# A nanobody against a DUF4288 domain protein

The nanobody covers a surface made largely of strands on a DUF4288 domain-containing protein from Xanthomonadales. Aromatic and aliphatic side chains lie there beside acidic ones, and a neighbouring helix and loop offer backbone groups for hydrogen bonds. All structures and binding outcomes described here are computed rather than measured.

Target sequence: MNNFIFHTYMVGRYYPEREDVWEENIRIYKAVSLEAARSRAMVDATADEIVYQTADGYELSWKVYSISLIKELIDDALDGVEVFSRSLLNNEAKSLQRKIEP

Starting nanobody: QVQLVESGGGSVQPGGSLRLSCVVSGYTISDFAIGWFRQVPGKGLEWVSGIAPRIDVIYYADSVKGRFTISQDNAKNTVYLQMNSLKPEDTAMYYCAARFGLRPRIELMEYWGKGTQVTVSS

The two are predicted to dock like this:
Amino acid sequence: MNNFIFHTYMVGRYYPEREDVWEENIRIYKAVSLEAARSRAMVDATADEIVYQTADGYELSWKVYSISLIKELIDDALDGVEVFSRSLLNNEAKSLQRKIEP
Amino acid sequence: QVQLVESGGGSVQPGGSLRLSCVVSGYTISDFAIGWFRQVPGKGLEWVSGIAPRIDVIYYADSVKGRFTISQDNAKNTVYLQMNSLKPEDTAMYYCAARFGLRPRIELMEYWGKGTQVTVSS
Repeated sequence: MNNFIFHTYMVGRYYPEREDVWEENIRIYKAVSLEAARSRAMVDATADEIVYQTADGYELSWKVYSISLIKELIDDALDGVEVFSRSLLNNEAKSLQRKIEP
Repeated sequence: QVQLVESGGGSVQPGGSLRLSCVVSGYTISDFAIGWFRQVPGKGLEWVSGIAPRIDVIYYADSVKGRFTISQDNAKNTVYLQMNSLKPEDTAMYYCAARFGLRPRIELMEYWGKGTQVTVSS
């Protein structure tokens, strides 16, 4: 079995409509095939869906937006193994590194 | 190390009020989804309320909406749960919990306090 690294985007949508909110996560699945790993990733992401009632009168519905394979790791030794990488343009990097003000 | 410490529990009569505090150390609360959860002995954990400061959103379970208010004090890195109009069915051990992200979902919570007991009885 190999390790499959999946990237999931969750989107929170409001009713009545407001600007969407987003969450991402990365998970590792040890599976016999890509298809088996993808199926497990979809099941887990769907189980994570939830609906909240906000204090200011909105319904906030969290749904799976997308699930993507990042990579397959052939090696079972995970210490020091790179599980995620991506290229960023300067403006993209700056946006992700924006400090959270106190 | 991230630590959460609850306080403010106690015994009150029905209709009374209590204010719970969750003091967070080791990291700023602005990066967390923070939730209050409660457990009656012999039952599972029940989500009560949550706050996601990054998106300025507050959530309540239907059973406490209108009676409980969650709030924050960033200077003290603390989240509060003001509990008004308390009922005997609110009797439980109350826990605060935190995770990085926006959803204070029990399965996703990374850090837990040890709890504070709330008892509502005549």

Numbering is sequential along each chain and follows no antibody scheme. The binder's CDR2 loop lies against target Val21, Tyr52, Thr54, Ala55 and Leu60, while CDR3 reaches target Met10, Glu23, Trp62 and the stretch from Ala47 to Tyr52. Each round alters the best binder so far, called the parent, and is judged against it.

1. R103P replaces a CDR3 arginine that rests on target Met10, Tyr52 and Trp62, forms a salt bridge with Glu23 and hydrogen-bonds to the Asp48 backbone. Introduced into this binder, it is a predicted setback for binding. No reliable complex emerges; proline probably fills the site poorly and constrains the loop.

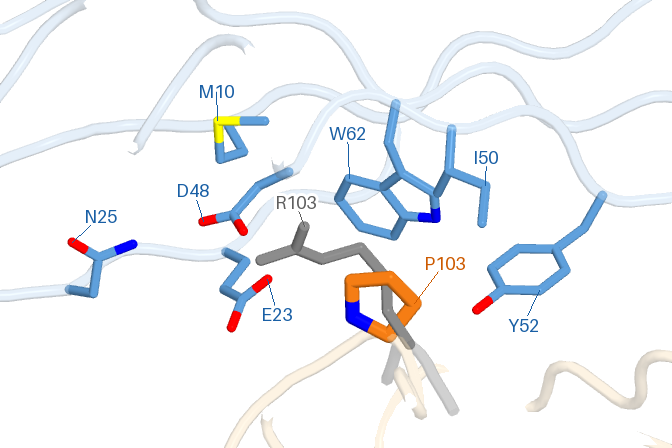
R103P is shown with the old side chain gray, the new one orange and target residues, including Met10, Glu23 and Trp62, blue. Each close-up shows one of several predicted models, with close polar atoms joined by dashes; the text follows the consensus of the predictions, so the two can differ.

2. Y59G removes a CDR2 ring that lies against target Tyr52, Thr54 and Leu60. If the binder undergoes this substitution, its complex is expected to form less readily. Its placement becomes uncertain, plausibly because glycine gives up packing and loosens the backbone.

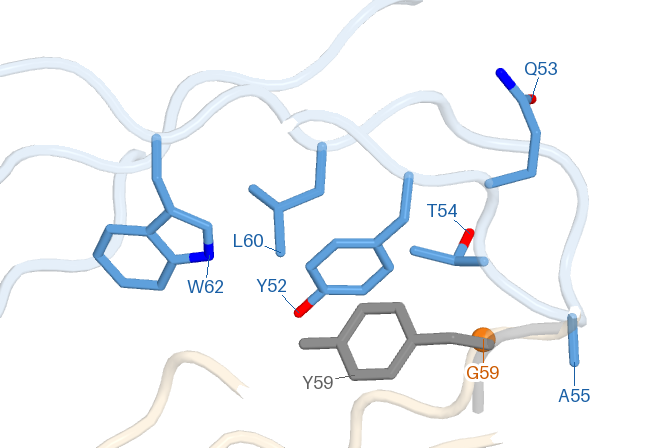
Y59G is shown beside target Tyr52, Thr54 and Leu60.

3. R105Y changes a CDR3 arginine that touches target Asp48 and Ile50 and hydrogen-bonds to the Ala47 backbone. The substitution is roughly neutral for predicted affinity, and the parent stays. Tyrosine keeps the Ile50 contact and makes a backbone hydrogen bond to target Tyr52, apparently an even trade.

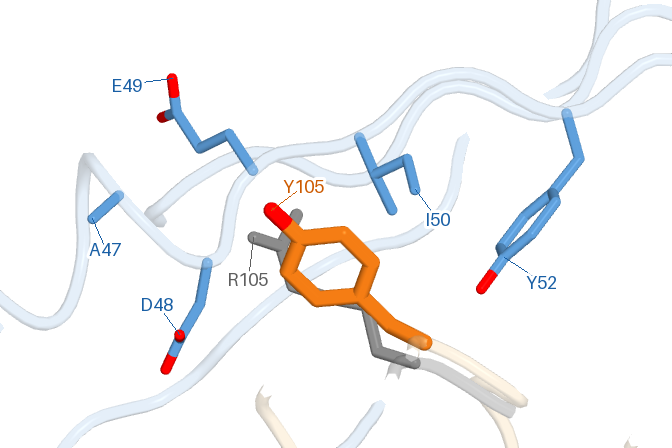
R105Y is shown with target Ala47, Asp48, Ile50 and Tyr52.

4. L102D replaces a CDR3 leucine that leans on target Trp62 and bonds through its backbone to Glu23. Against the target, it makes for a better predicted binder and is carried forward. Aspartate keeps only the backbone bond. Binder Arg103 and Leu108 gain packing against target Glu23 and Asp48 respectively, while binder Tyr59 leaves target Leu60. Since an acid near Glu23 is no obvious advantage, the gain may come from the loop resettling.

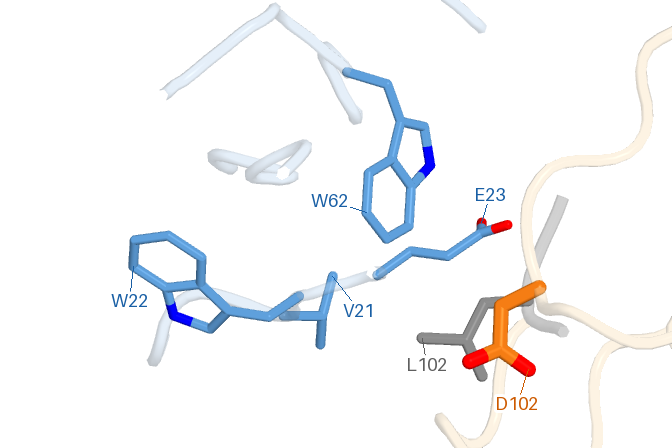
L102D is shown near target Glu23 and Trp62.

5. I58A shortens a CDR2 residue that sits against target Ala55 and shares a backbone hydrogen bond with it. Introduced into this binder, it is a large predicted setback, with no dependable binding geometry. Alanine could make the same bond, so the larger side chain probably supplies necessary packing or support.

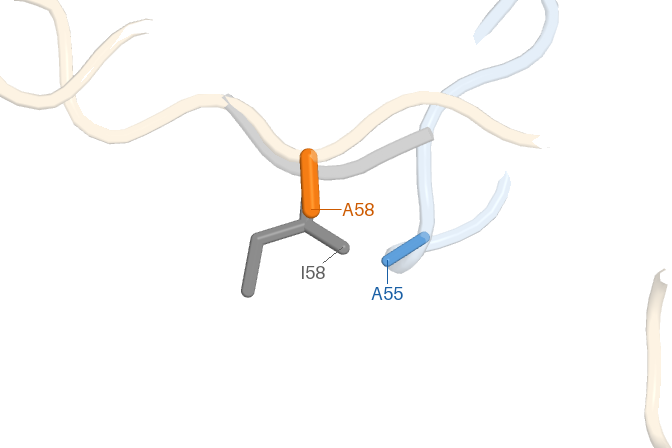
I58A is shown opposite target Ala55.

6. T28Y/I55F/R99H alters all three binding loops: Thr28 grazes target Glu101, Ile55 rests on target Val21, and Arg99 forms a salt bridge with target Glu23. With these changes, the complex is expected to form far less readily. No clear arrangement is found, and the effects of added bulk and a lost charge cannot be separated.

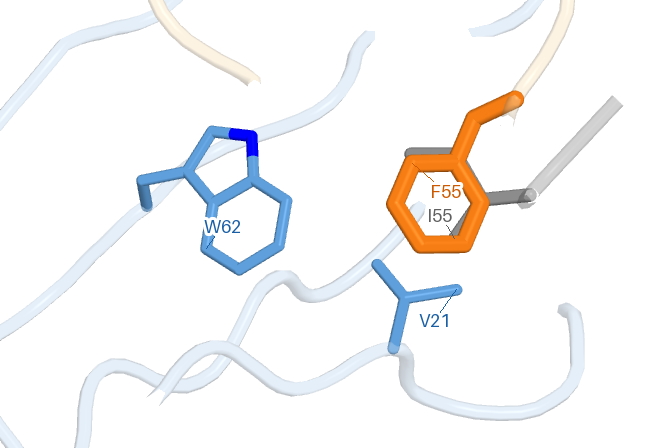
I55F is shown with target Val21 and Trp62.

7. I55V/G101K/D102H changes the isoleucine on target Val21, a CDR3 glycine that brushes target Glu23, and the aspartate whose backbone bonds to that glutamate. The substitutions greatly reduce predicted affinity. The binder cannot be placed reliably, and this round alone singles out none of them.

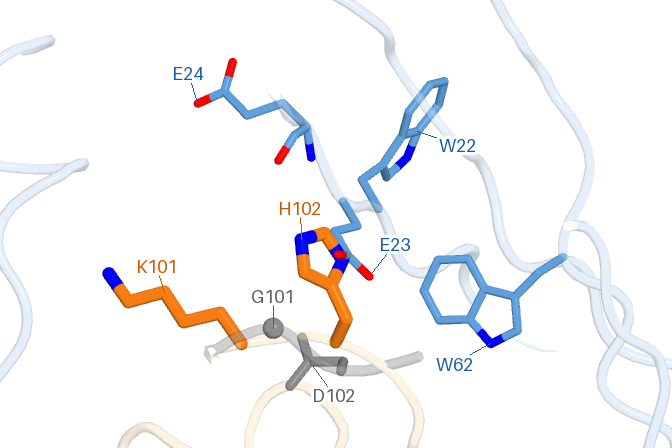
D102H and G101K, laid onto the parent's pose, are shown near target Glu23 and Trp62.

8. I55V alone trims one carbon from the side chain touching target Val21. Against the target, it makes for a much worse predicted binder, without a well-defined complex. This contact seems to need isoleucine's reach, and the substitution could suffice to explain round 7.

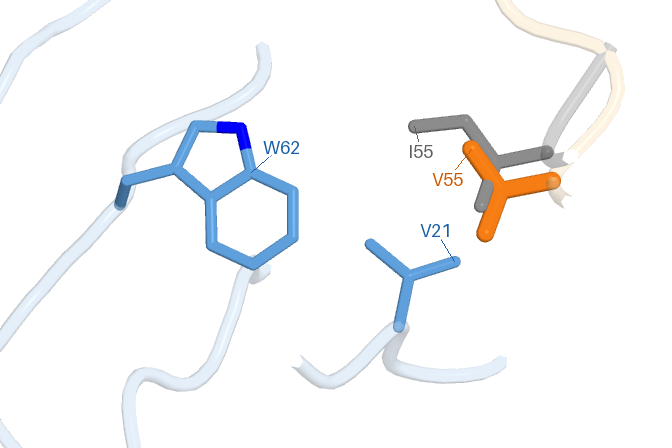
I55V is shown beside target Val21 and Trp62.

9. R103I replaces the arginine that now lies against target Met10, Glu23 and Trp62, pairs with the Glu23 charge and bonds to the Asp48 backbone. Introduced into this binder, it is a large predicted improvement and joins the parent. Isoleucine loses the salt bridge and the Asp48 bond but retains all three packing contacts and a backbone bond to Glu23. A compact hydrophobic group probably suits the methionine and indole while avoiding the cost of burying a charge.

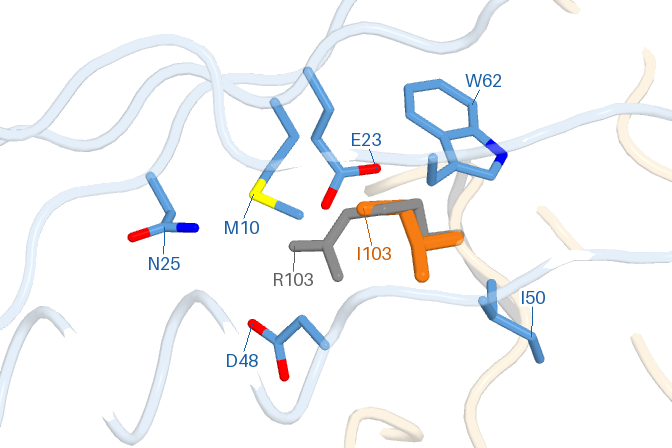
R103I is shown among target Met10, Glu23, Asp48 and Trp62.

10. R54K exchanges a CDR2 arginine close to the like charge of target Arg98. If the binder undergoes it, the complex is expected to form about as readily, so the parent stands. Lysine makes no lasting target contact, and any relief of repulsion appears unimportant.

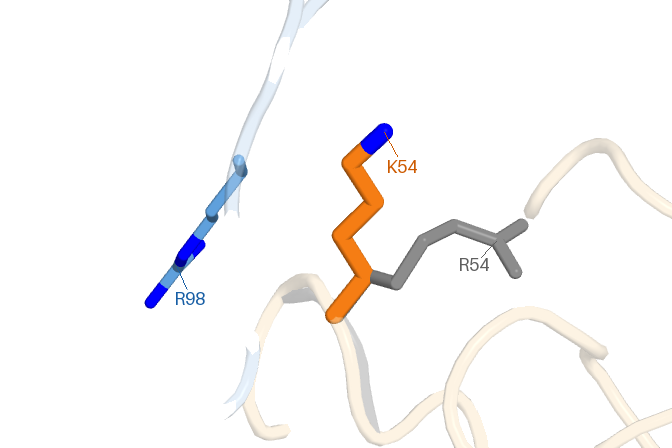
R54K is shown near target Arg98.

11. R105S shortens the arginine that meets target Ala47, Asp48 and Ile50. The substitution is about neutral for computed affinity and is not kept. Serine bonds to the Asp48 backbone, and one like-charge pairing (binder Asp102, target Glu23) appears as another (binder Arg54, target Arg98) fades. As in round 3, a new hydrogen bond may offset lost contacts.

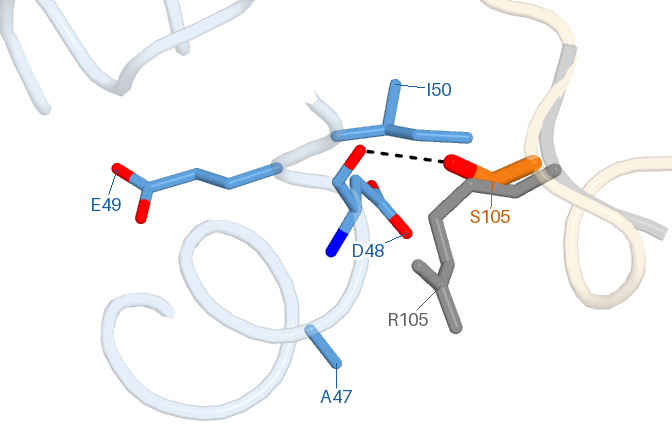
R105S is shown with target Ala47, Asp48 and Ile50.

12. L108F enlarges a CDR3 leucine resting on target Asp48. Against the target, it makes for a worse predicted binder. Phenylalanine touches the same residue, so the contacts do not explain the decline.

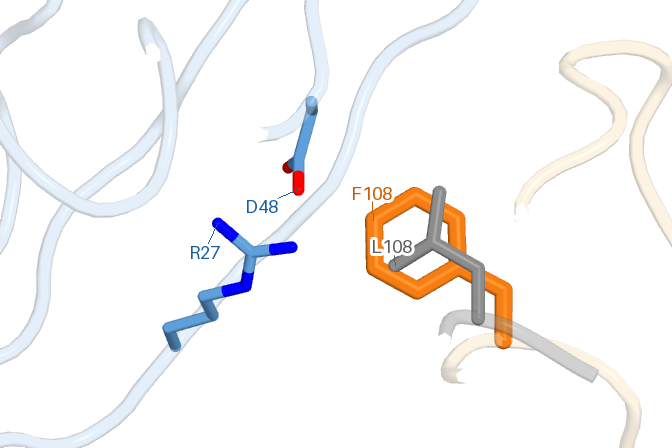
L108F is shown beside target Arg27 and Asp48.

13. D31N/F100L/E107Q changes Asp31 in CDR1 and Glu107 in CDR3, neither in stable contact with the target, and Phe100, which grazes target Arg98. Introduced together, they are a predicted improvement and are carried forward. Binder Asn31 brushes target Lys99 and Glu101, Leu100 has no regular partner, and Gln107 hydrogen-bonds to target Asp48 and the Ala47 backbone. Binder Arg105 gains a bond to the target's Glu49 backbone, and binder Arg54 is no longer near target Arg98. An amide plausibly suits Asp48 better than an acid does, but no substitution can be credited alone.

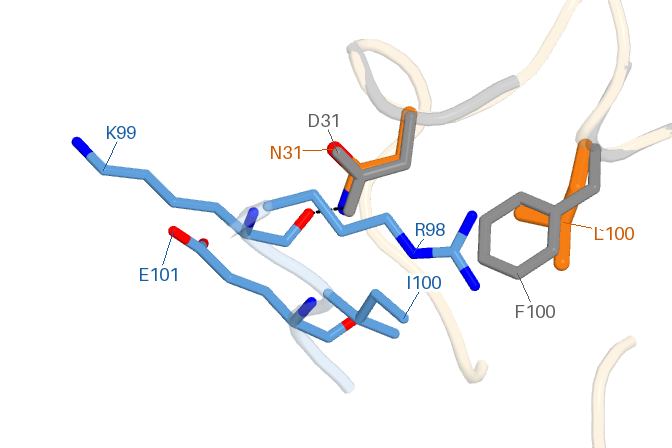
D31N and F100L are shown with target Arg98, Lys99 and Glu101.

14. Y27D replaces a CDR1 tyrosine that skims target Glu101 and Pro102. With this change, the complex is expected to form about as readily, and the parent is retained. Aspartate has no persistent contact, suggesting that this peripheral touch contributes little.

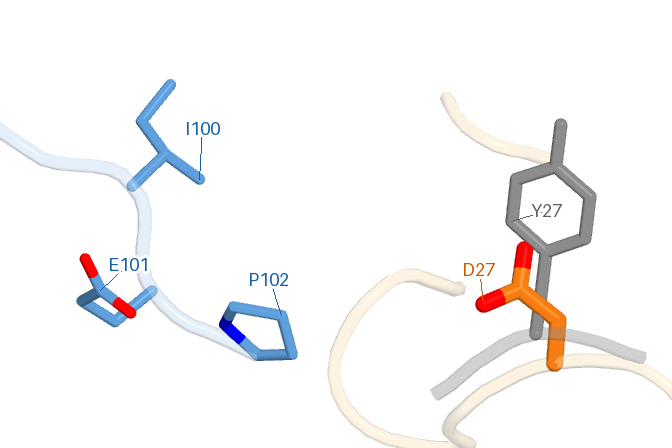
Y27D is shown near target Glu101 and Pro102.

15. R54G removes a side chain that now has no regular target partner. The substitution sharply reduces predicted affinity and leaves the binding geometry unresolved. Contacts offer no explanation; since lysine is tolerated, glycine may make CDR2 too flexible.

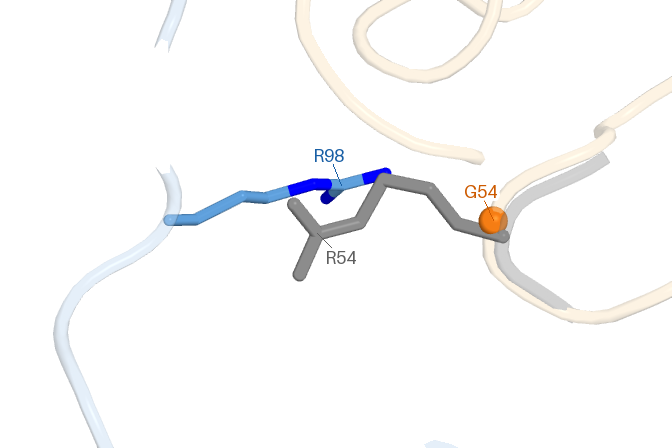
R54G is shown with target Arg98.

16. I55M/D56Q/I103V changes the isoleucine on target Val21, its neighbour with no stable contact, and the isoleucine on target Met10, Glu23 and Trp62. Against the target, the set makes for a much worse predicted binder. No trustworthy complex results; disturbed packing at either isoleucine is plausible, but the cause is not isolated.

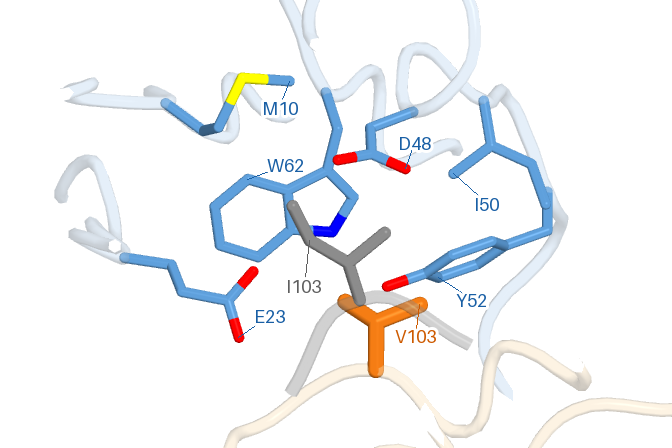
I103V is shown among target Met10, Glu23 and Trp62.

17. I103Y puts a ring in place of the isoleucine on target Met10, Glu23 and Trp62. Introduced into this binder, it is a predicted setback. Tyrosine adds target Ile50, Tyr52 and a bond to the Asp48 backbone, but loses Met10 and the backbone bond to Glu23. Binder Tyr59 and Asp102 gain packing, whereas Pro104 loses target Ile50 and Arg105 its bond to target Glu49. The ring probably shifts the loop from a better fit.

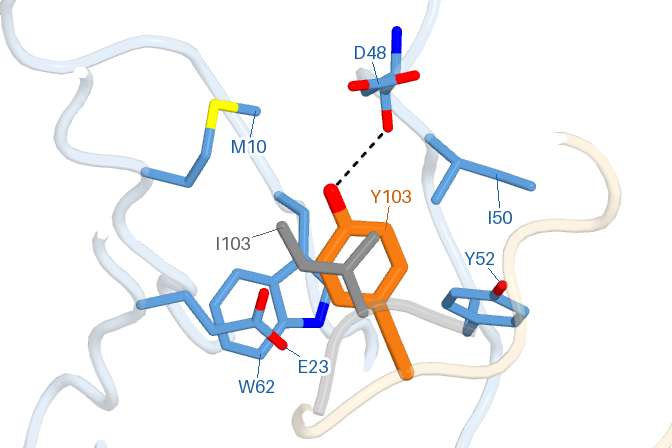
I103Y is shown with target Met10, Glu23, Ile50, Tyr52 and Trp62.

18. R54D/I58H/Y59F alters CDR2 at the unpartnered arginine, the isoleucine on target Ala55 and the tyrosine on target Tyr52. If the binder undergoes all three, its complex is expected to form far less readily. Its position is uncertain; all three sites are sensitive in earlier rounds, so any could contribute.

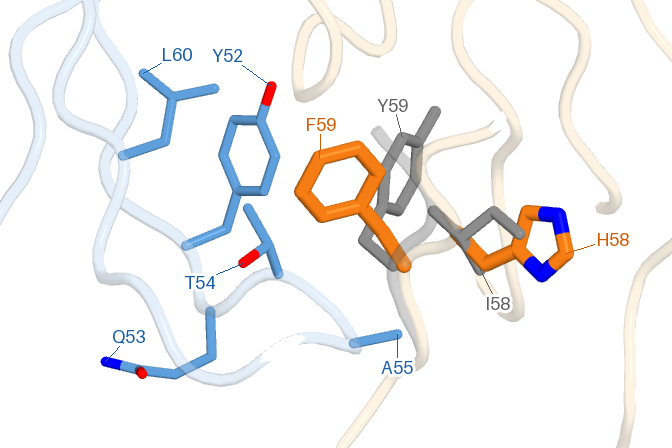
I58H and Y59F, laid onto the parent's pose, are shown beside target Tyr52, Thr54 and Ala55.

The best design is the parent from round 13, carrying D31N/F100L/L102D/R103I/E107Q. It is predicted to bind far better than the starting nanobody, and its interface is modelled with confidence.

Final nanobody: QVQLVESGGGSVQPGGSLRLSCVVSGYTISNFAIGWFRQVPGKGLEWVSGIAPRIDVIYYADSVKGRFTISQDNAKNTVYLQMNSLKPEDTAMYYCAARLGDIPRIQLMEYWGKGTQVTVSS

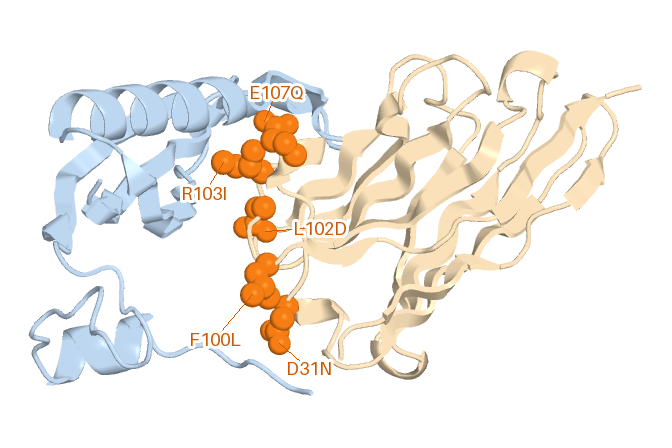
The final complex is shown with the target pale blue, the binder pale orange and side chains that differ from the start as orange spheres.

For this target, the predictions favor closely fitted hydrophobic side chains supported by backbone hydrogen bonds. In CDR2, that means Ile55 on target Val21, Ile58 on target Ala55 and Tyr59 on target Tyr52, with arginine or lysine at binder position 54. In CDR3, they favor isoleucine at 103 against target Met10 and Trp62, aspartate over leucine at 102, and leucine over phenylalanine at 108. Binder Arg99 pairs with target Glu23 and binder Gln107 bonds to target Ala47 and Asp48, although neither is tested alone. Binder positions 27 and 105 tolerate the changes tried. The predictions argue against shortening the CDR2 packing residues, placing glycine at 54, or putting proline or tyrosine at 103.